# Antibody Fv variants against ketohydroxyglutarate aldolase

An isoleucine at the very end of the ketohydroxyglutarate aldolase sequence used here reaches between the antibody's heavy and light chains, as far as their framework residues. The rest of the site comprises the acidic stretch leading up to this tail and a neighbouring hydrophobic patch.

Target: MKTKWLISVKDDAMDLVVKALKEIGVKDVEALDAIGVVVIVPGNHKIADIKKIDGVLSVEEERDISI

Starting Fv: VH: QVQLVQSGAEVKKPGSSVKVSCKASGGSGTIVAYSWVRQAPGQGLEYLGYINLILDETRYNQKFKGRVTITADKSTSTAYMELSSLRSEDTAVYYCARAEKFKDDGKNEAYWGQGTMVTVSS VL: DVVMTQSPLSLPVTLGQPASISCRSSQSLLRSNGNTLLYWFQQRPGQSPRRLIYKASNRSSGVPDRFSGSGSGTDFTLKISRVEAEDVGVYYCMQAFETPHTFGQGTKLEIK

Backbone model:
């Protein structure tokens, strides 16, 4: 199973972050508006490329959410 | 404030199963994961597994070889852990723990249930 | 499985003095996203565990600032700058880098 990344976004930044992700070539983008999270399959992208997008608060791998 | 309330203590015979519930109430956050941890009397903590509610995926400690099943019902905000083929070594307090979504500042929170004593004896 | 080793296992401390607990992992806990998946928990007598520190150095809400976590790679430390009576209990480190998540053996803190 491909590793997914969970991107926490500022409340008013969801549309901008999703747009920026698609512009840099992230193909698998799922926005979860209710909880302010975008789920991606990063492919060859680096964390630094994602973290510099305006409106991104944090980037975590899916398996890092537990306790 | 979030509270996790677990089902009551259970006394079980070897070979049977137990299902412990963990109901979340209060608070306004979104539950993102439930984890289950146990503690045998006088011993340390042992992780059983978790359910990721964002992805609807579970991950288990393979030590239990499929004896553990973790599920959740989002409509009732309740997680469940079932342990089958019980042995005396499974006597422990079973805890649920919840990870909470954060939005604005990157903080995350974790809350723990009160624990459920499961005693396995003949 | 990742092995988590704590020291000391028993820590008698004079009230008001600092305390330090070490935790070592059998492999690096550094994720490629920059997070270090090391957690500290406190369990007071007769109570459920309580998370003190997440991701090596971040205090959970409501945790006094006398608690701090540090370290990276495989070596981690929980420090209490001035021990108070309410700090009595068992402290566990835990890694969440891989499944199963694993805990250290615990460090029992007592006031001497």
């Amino acid at each position: 199973m491909k590793t997914k990344w969970l991107i926490s976004v500022k409340d008013d930044a969801m549309d901008l972050v999703v747009k920026a992700l698609k512009e840099i070539g992230v193909k698998d983008v799922e926005a979860l508006d209710a909880i302010g999270v975008v789920v991606i399959v990063p492919g060859n992208h680096k964390i630094a490329d994602i973290k510099k997008i305006d409106g991104v608060l944090s980037v975590e791998e899916e398996r890092d959410i537990s306790i | 404030q979030v509270q996790l309330v677990q089902s009551g203590a259970e006394v079980k015979k070897p070979g049977s199963s137990v299902k412990v519930s963990c109901k979340a109430s209060g608070g306004s956050g979104t539950i993102v994961a439930y984890s289950w941890v146990r503690q045998a009397p006088g011993q340390g903590l042992e992780y059983l597994g978790y359910i990721n509610l964002i992805l609807d995926e579970t991950r288990y400690n393979q030590k239990f070889k499929g004896r553990v099943t973790i599920t959740a019902d989002k409509s009732t905000s309740t997680a469940y852990m079932e342990l089958s083929s019980l042995r005396s070594e499974d006597t422990a307090v079973y805890y649920c723990a919840r990870a909470e979504k954060f939005k604005d500042d990157g903080k995350n929170e974790a809350y723990w249930g009160q624990g459920t004593m499961v005693t396995v004896s003949s | 499985d990742v092995v988590m080793t704590q020291s000391p296992l028993s820590l008698p401390v004079t009230l008001g003095q600092p305390a330090s607990i070490s935790c070592r992992s059998s492999q690096s806990l550094l994720r490629s996203n920059g997070n270090t998946l090391l957690y500290w928990f406190q369990q007071r007598p007769g109570q459920s565990p309580r998370r003190l520190i997440y991701k090596a150095s971040n205090r959970s809400s409501g945790v006094p600032d006398r608690f701090s976590g540090s370290g990276s790679g495989t070596d981690f430390t929980l420090k209490i700058s001035r021990v108070e009576a309410e700090d009595v209990g068992v402290y566990y480190c835990m890694q969440a880098f891989e499944t199963p998540h694993t805990f250290g053996q615990g460090t029992k803190l007592e006031i001497k």

All structures here are predicted, and the changes in binding are computed from them rather than measured. Antibody residues are marked heavy or light and numbered sequentially along each chain, not by an antibody scheme.

Variant 1. Heavy A33Q lengthens a CDR-H1 alanine that rests against target S66. The variant is predicted to bind much more tightly and becomes the working design. The glutamine lies against target I65 and hydrogen-bonds to its backbone, while a salt bridge appears between heavy E57 and target K4. The gain probably comes from an amide that can reach an exposed backbone group on the tail.

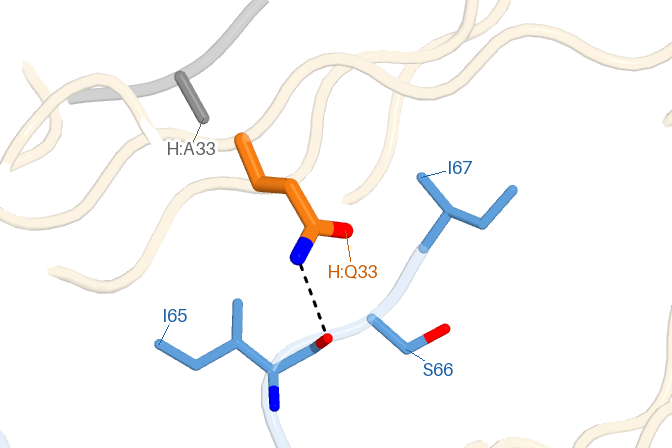
Heavy A33Q beside target I65, S66 and I67, with the old side chain in gray, the new one in orange and target residues in blue. Here and below, any dashes link polar atoms that lie close in one sampled model; some don't hold up in repeat predictions, and the text doesn't count them.

Variant 2. Heavy L55F is paired with light R31V. The CDR-H2 leucine touches target K4, L6, V39 and E62; the CDR-L1 arginine lies against target R63 and forms a salt bridge with target D64. The pair is expected to reduce affinity and is dropped. The phenylalanine keeps the leucine's partners, whereas the valine touches target E61 and R63 without the bridge. Losing that charge pair is a plausible cause, but neither substitution is tested alone.

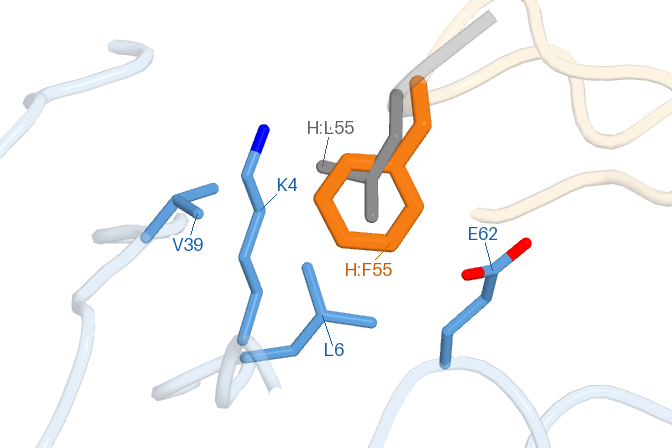
Heavy L55F with target K4, L6, V39 and E62.

Variant 3. Heavy I54V trims a CDR-H2 residue in contact with target I35. It is predicted to be advantageous and joins the working design. The valine retains target I35 and also meets target L6, suggesting that the smaller branched side chain settles better into the hydrophobic patch.

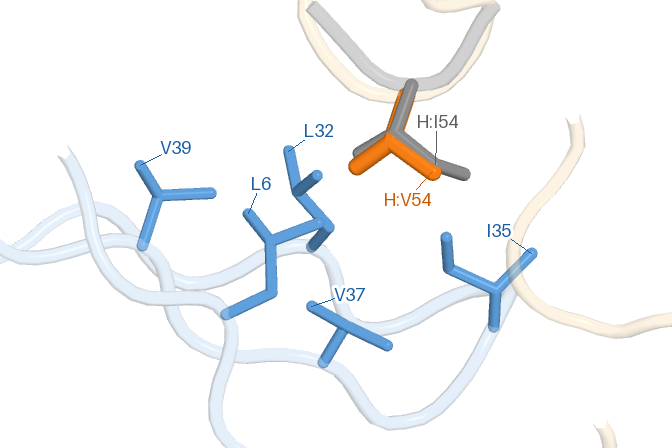
Heavy I54V with target L6, L32, I35, V37 and V39.

Variant 4. Heavy R98P replaces an arginine at the base of CDR-H3 that only grazes target I67. Predicted binding is much weaker, so the arginine stays. The proline has no stable target contact, and heavy S35 loses its contact with target I67. Because proline restricts the backbone and lacks an amide hydrogen, it may distort the support around the tail.

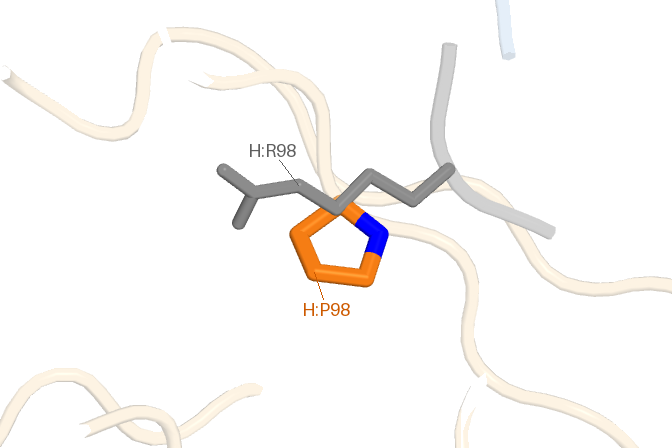
Heavy R98P, with no target residue near enough to draw.

Variant 5. Heavy T30I and heavy K103R are made together. The CDR-H1 threonine brushes target I35 and V37. The CDR-H3 lysine forms a salt bridge with target D11, hydrogen-bonds to the backbone of target V9 and touches target L57. The combination is predicted to be damaging and is not kept. The isoleucine contacts target V37, and the arginine preserves the lysine's interactions while adding target S8. Elsewhere, heavy Q33 stops packing against target I65, so the larger residues may shift the fit, though their separate effects are unknown.

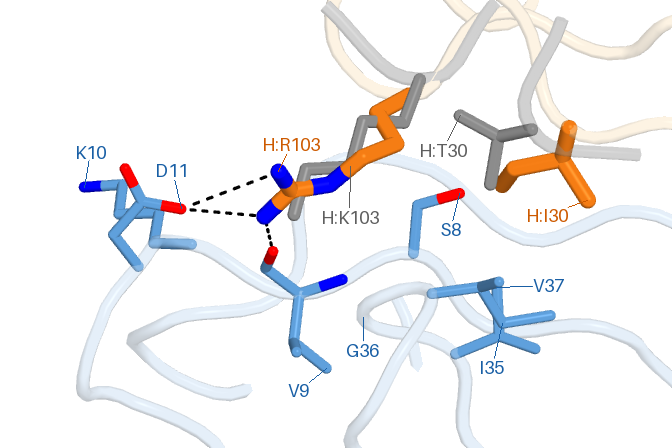
Heavy K103R and T30I with target S8, V9, D11, I35 and V37.

Variant 6. Heavy I31M alters a CDR-H1 residue that sits on target L6. The variant is predicted to bind more weakly and is set aside. Methionine keeps that contact and adds target I65, so the contacts do not explain the result. The stiffer, branched isoleucine may cost less to hold in place.

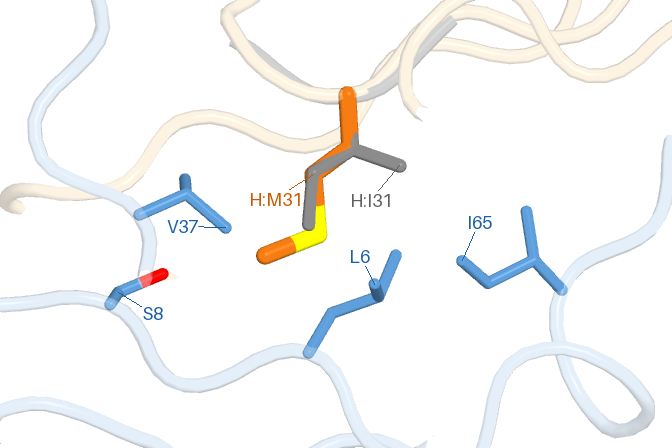
Heavy I31M with target L6, S8, V37 and I65.

Variant 7. Heavy A110M enlarges a CDR-H3 alanine that lines the pocket for target I67. This is expected to reduce affinity, and the alanine is retained. The new methionine and light M94 both contact target I67, but heavy A99 no longer does. The added bulk seems to displace the tail within its pocket.

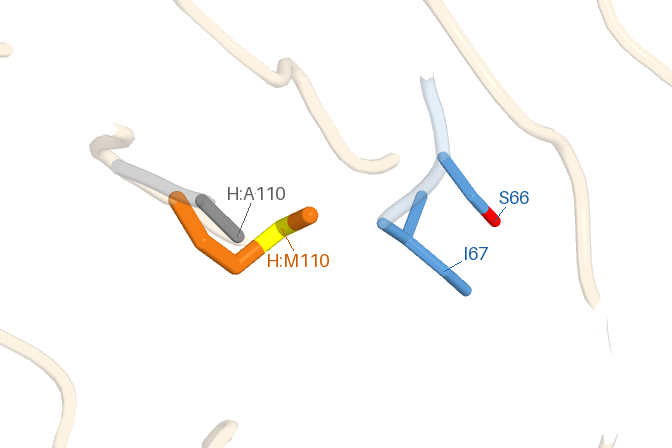
Heavy A110M with target S66 and I67.

Variant 8. Heavy A99V adds branching to another CDR-H3 alanine touching target I67. It is predicted to be severely damaging and is discarded. The valine meets target I65, S66 and I67, while heavy I31 and L55 both lose target L6. Extra volume beside the tail probably pushes the target into a pose that fits the hydrophobic patch less well.

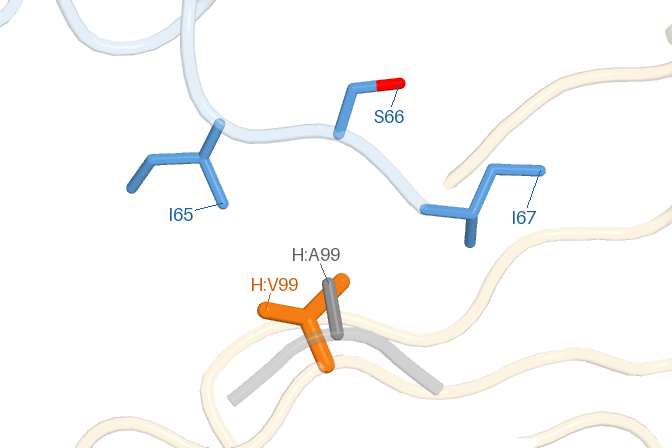
Heavy A99V with target I65, S66 and I67, the old binder overlaid on the new pose.

Variant 9. Heavy K103F puts an aromatic ring in place of the lysine that engages target V9, D11 and L57. A large drop in affinity is expected, and the working design is unchanged. The phenylalanine gives up those partners and lies against target I35. That nonpolar contact apparently cannot make up for leaving the lysine's site, with its salt bridge and backbone hydrogen bond.

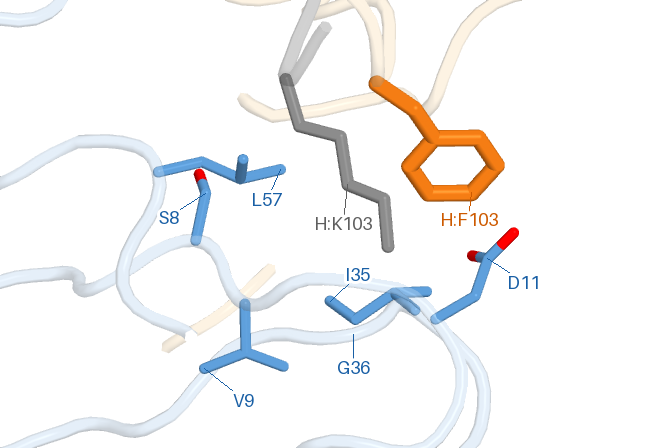
Heavy K103F with target V9, D11, I35 and L57.

Variant 10. Light Y39W enlarges a CDR-L1 aromatic residue next to target S66 and I67. It is predicted to be tolerated, with essentially no change, and is not carried forward. Tryptophan keeps these contacts and adds a hydrogen bond to the backbone of target I67. The cost of accommodating the larger ring may offset that bond.

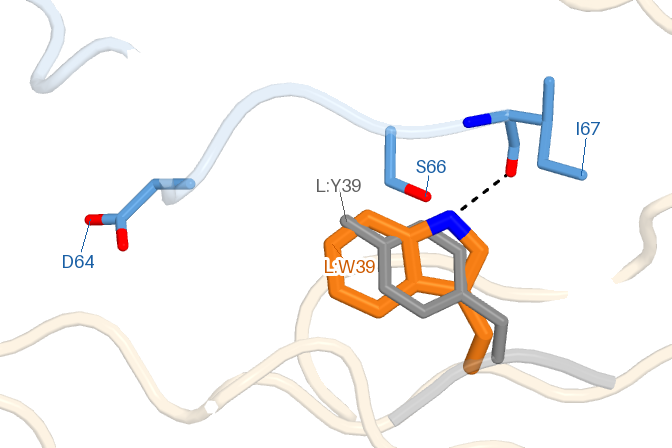
Light Y39W with target D64, S66 and I67.

Variant 11. Light M94L exchanges a CDR-L3 methionine that only skims target S66 and I67. Predicted affinity is about the same, and the methionine stays. Leucine makes equally marginal contact, consistent with a conservative change at the pocket's edge.

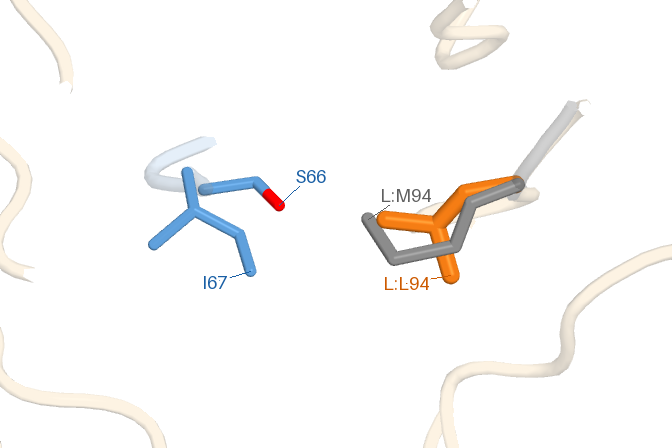
Light M94L with target S66 and I67.

Variant 12. Heavy K103D reverses the charge of the lysine that pairs with target D11 and contacts target V9 and L57. The variant is predicted to bind more weakly and is not adopted. Aspartate loses the salt bridge and the bond to target V9, but stays against target L57 and makes a backbone hydrogen bond to target S58. Those contacts may explain why it fares less badly than phenylalanine, despite bringing a negative charge to an acidic surface.

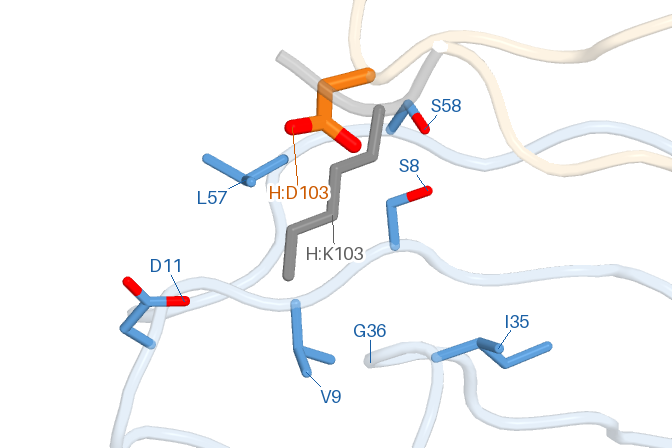
Heavy K103D with target V9, D11, L57 and S58.

Variant 13. Heavy T30M lengthens the threonine on the fringe of target I35 and V37. The substitution is expected to reduce affinity and is left out. Methionine makes only glancing contact with target I35, so it probably adds a flexible hydrophobic chain with little opportunity for burial.

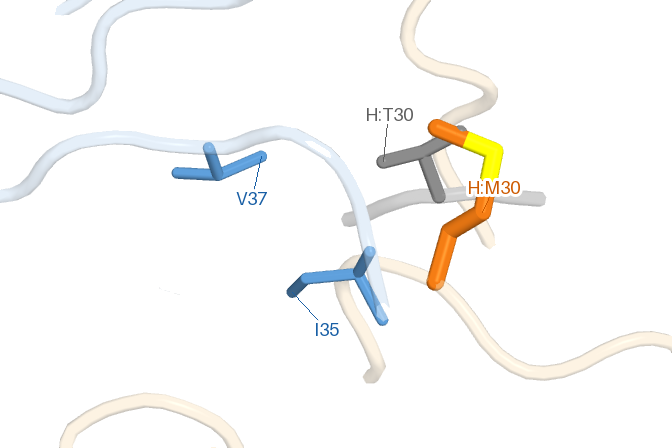
Heavy T30M with target I35 and V37.

Variant 14. Heavy N52L is combined with heavy F102G. The CDR-H2 asparagine lightly touches target L6, E62 and I65, and the CDR-H3 phenylalanine has no consistent target contact. The pair is expected to enhance affinity, and both enter the working design. The leucine rests on target I65, the glycine grazes target L57, and heavy T30 and I31 close onto target V37. Some polar contacts disappear, including the bond from heavy K103 to target V9. Better hydrophobic packing and a more flexible CDR-H3 could each contribute, but their shares cannot be separated.

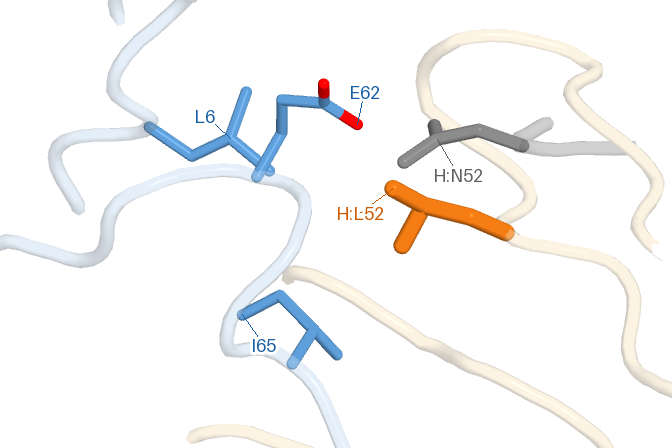
Heavy N52L with target L6, E62 and I65.

Variant 15. Heavy R98E and light R31P replace the arginine that grazes target I67 and the one that touches target R63 and pairs with target D64. The variant is predicted to bind far more weakly, so both arginines remain. The glutamate still only skirts target I67, while the proline loses the salt bridge and scarcely reaches target R63. Removing positive charge near an acidic site and disturbing loop shape are both plausible causes, and neither substitution can be singled out.

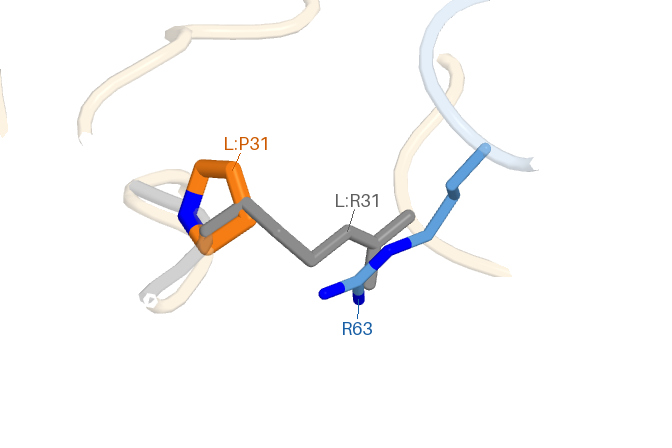
Light R31P with target R63, the old binder overlaid on the new pose.

Variant 16. Heavy Q33L replaces the glutamine that lies against target I65 and hydrogen-bonds to its backbone. It is predicted to be damaging and is not kept. Leucine contacts target I65 and S66, but its side chain cannot make the bond. Together with the alanine comparison, this suggests that the amide matters beyond simply filling space.

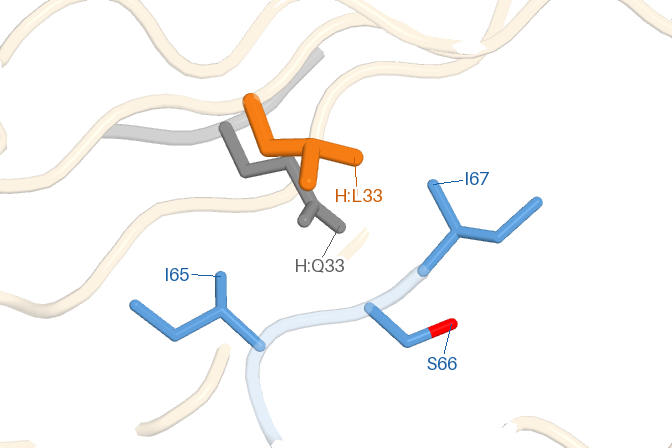
Heavy Q33L with target I65, S66 and I67.

Variant 17. Heavy I31K puts a charge where isoleucine now touches target L6, V37 and I65. Weaker binding is predicted, and the isoleucine is retained. The lysine forms a salt bridge with target E60 and hydrogen bonds to target S8, S58 and the L6 backbone. However, it leaves target V37 and I65, and light K55 loses its own bridge to target E60. The new polar contacts probably fail to repay the lost packing and the cost of stripping water from a charge.

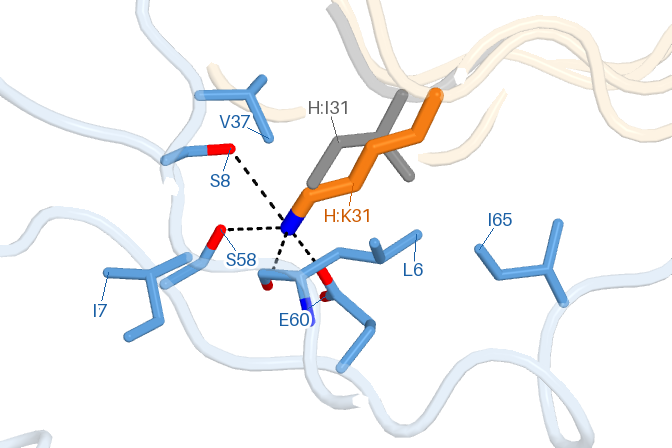
Heavy I31K with target L6, S8, V37, S58, E60 and I65.

The best design overall is variant 14, which carries heavy A33Q, N52L, I54V and F102G and is predicted to bind much more tightly than the starting Fv.

Final Fv: VH: QVQLVQSGAEVKKPGSSVKVSCKASGGSGTIVQYSWVRQAPGQGLEYLGYILLVLDETRYNQKFKGRVTITADKSTSTAYMELSSLRSEDTAVYYCARAEKGKDDGKNEAYWGQGTMVTVSS VL: DVVMTQSPLSLPVTLGQPASISCRSSQSLLRSNGNTLLYWFQQRPGQSPRRLIYKASNRSSGVPDRFSGSGSGTDFTLKISRVEAEDVGVYYCMQAFETPHTFGQGTKLEIK

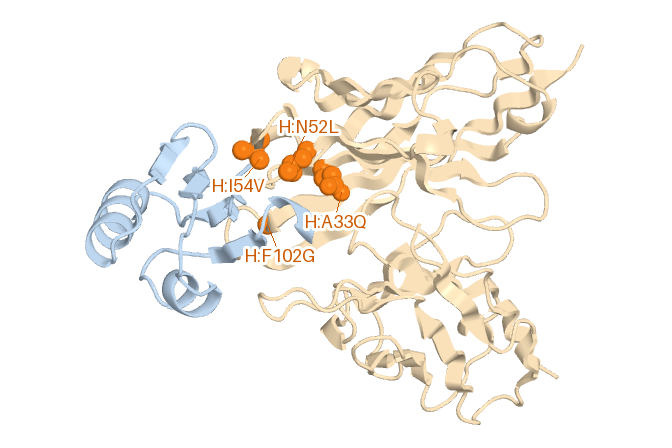
The whole final complex, with the target in pale blue, the binder in pale orange and side chains that differ from the start as orange spheres.

At the target's tail, the predictions favor a close-fitting pocket for I67, lined by heavy W112, light Y39 and light F41, with small residues at heavy 99 and 110. Target I65 is best served by a glutamine at heavy 33 that bonds to its backbone. Over that residue and the patch around target L6 and V37, the favored design places medium-sized aliphatic side chains: heavy I31, L52, V54 and L55, with L52 assessed only alongside heavy G102.

Along the acidic stretch, the favored design pairs light R31 with target D64, and heavy K101 and light K55 with target E60. Lysine is also preferred to phenylalanine or aspartate at heavy 103, although its bridge to target D11 is not among the final modelled contacts. The predictions argue against added bulk at the pocket alanines, proline at heavy 98, methionine at heavy 30 or 31, and trading hydrophobic packing at heavy 31 for polar contacts.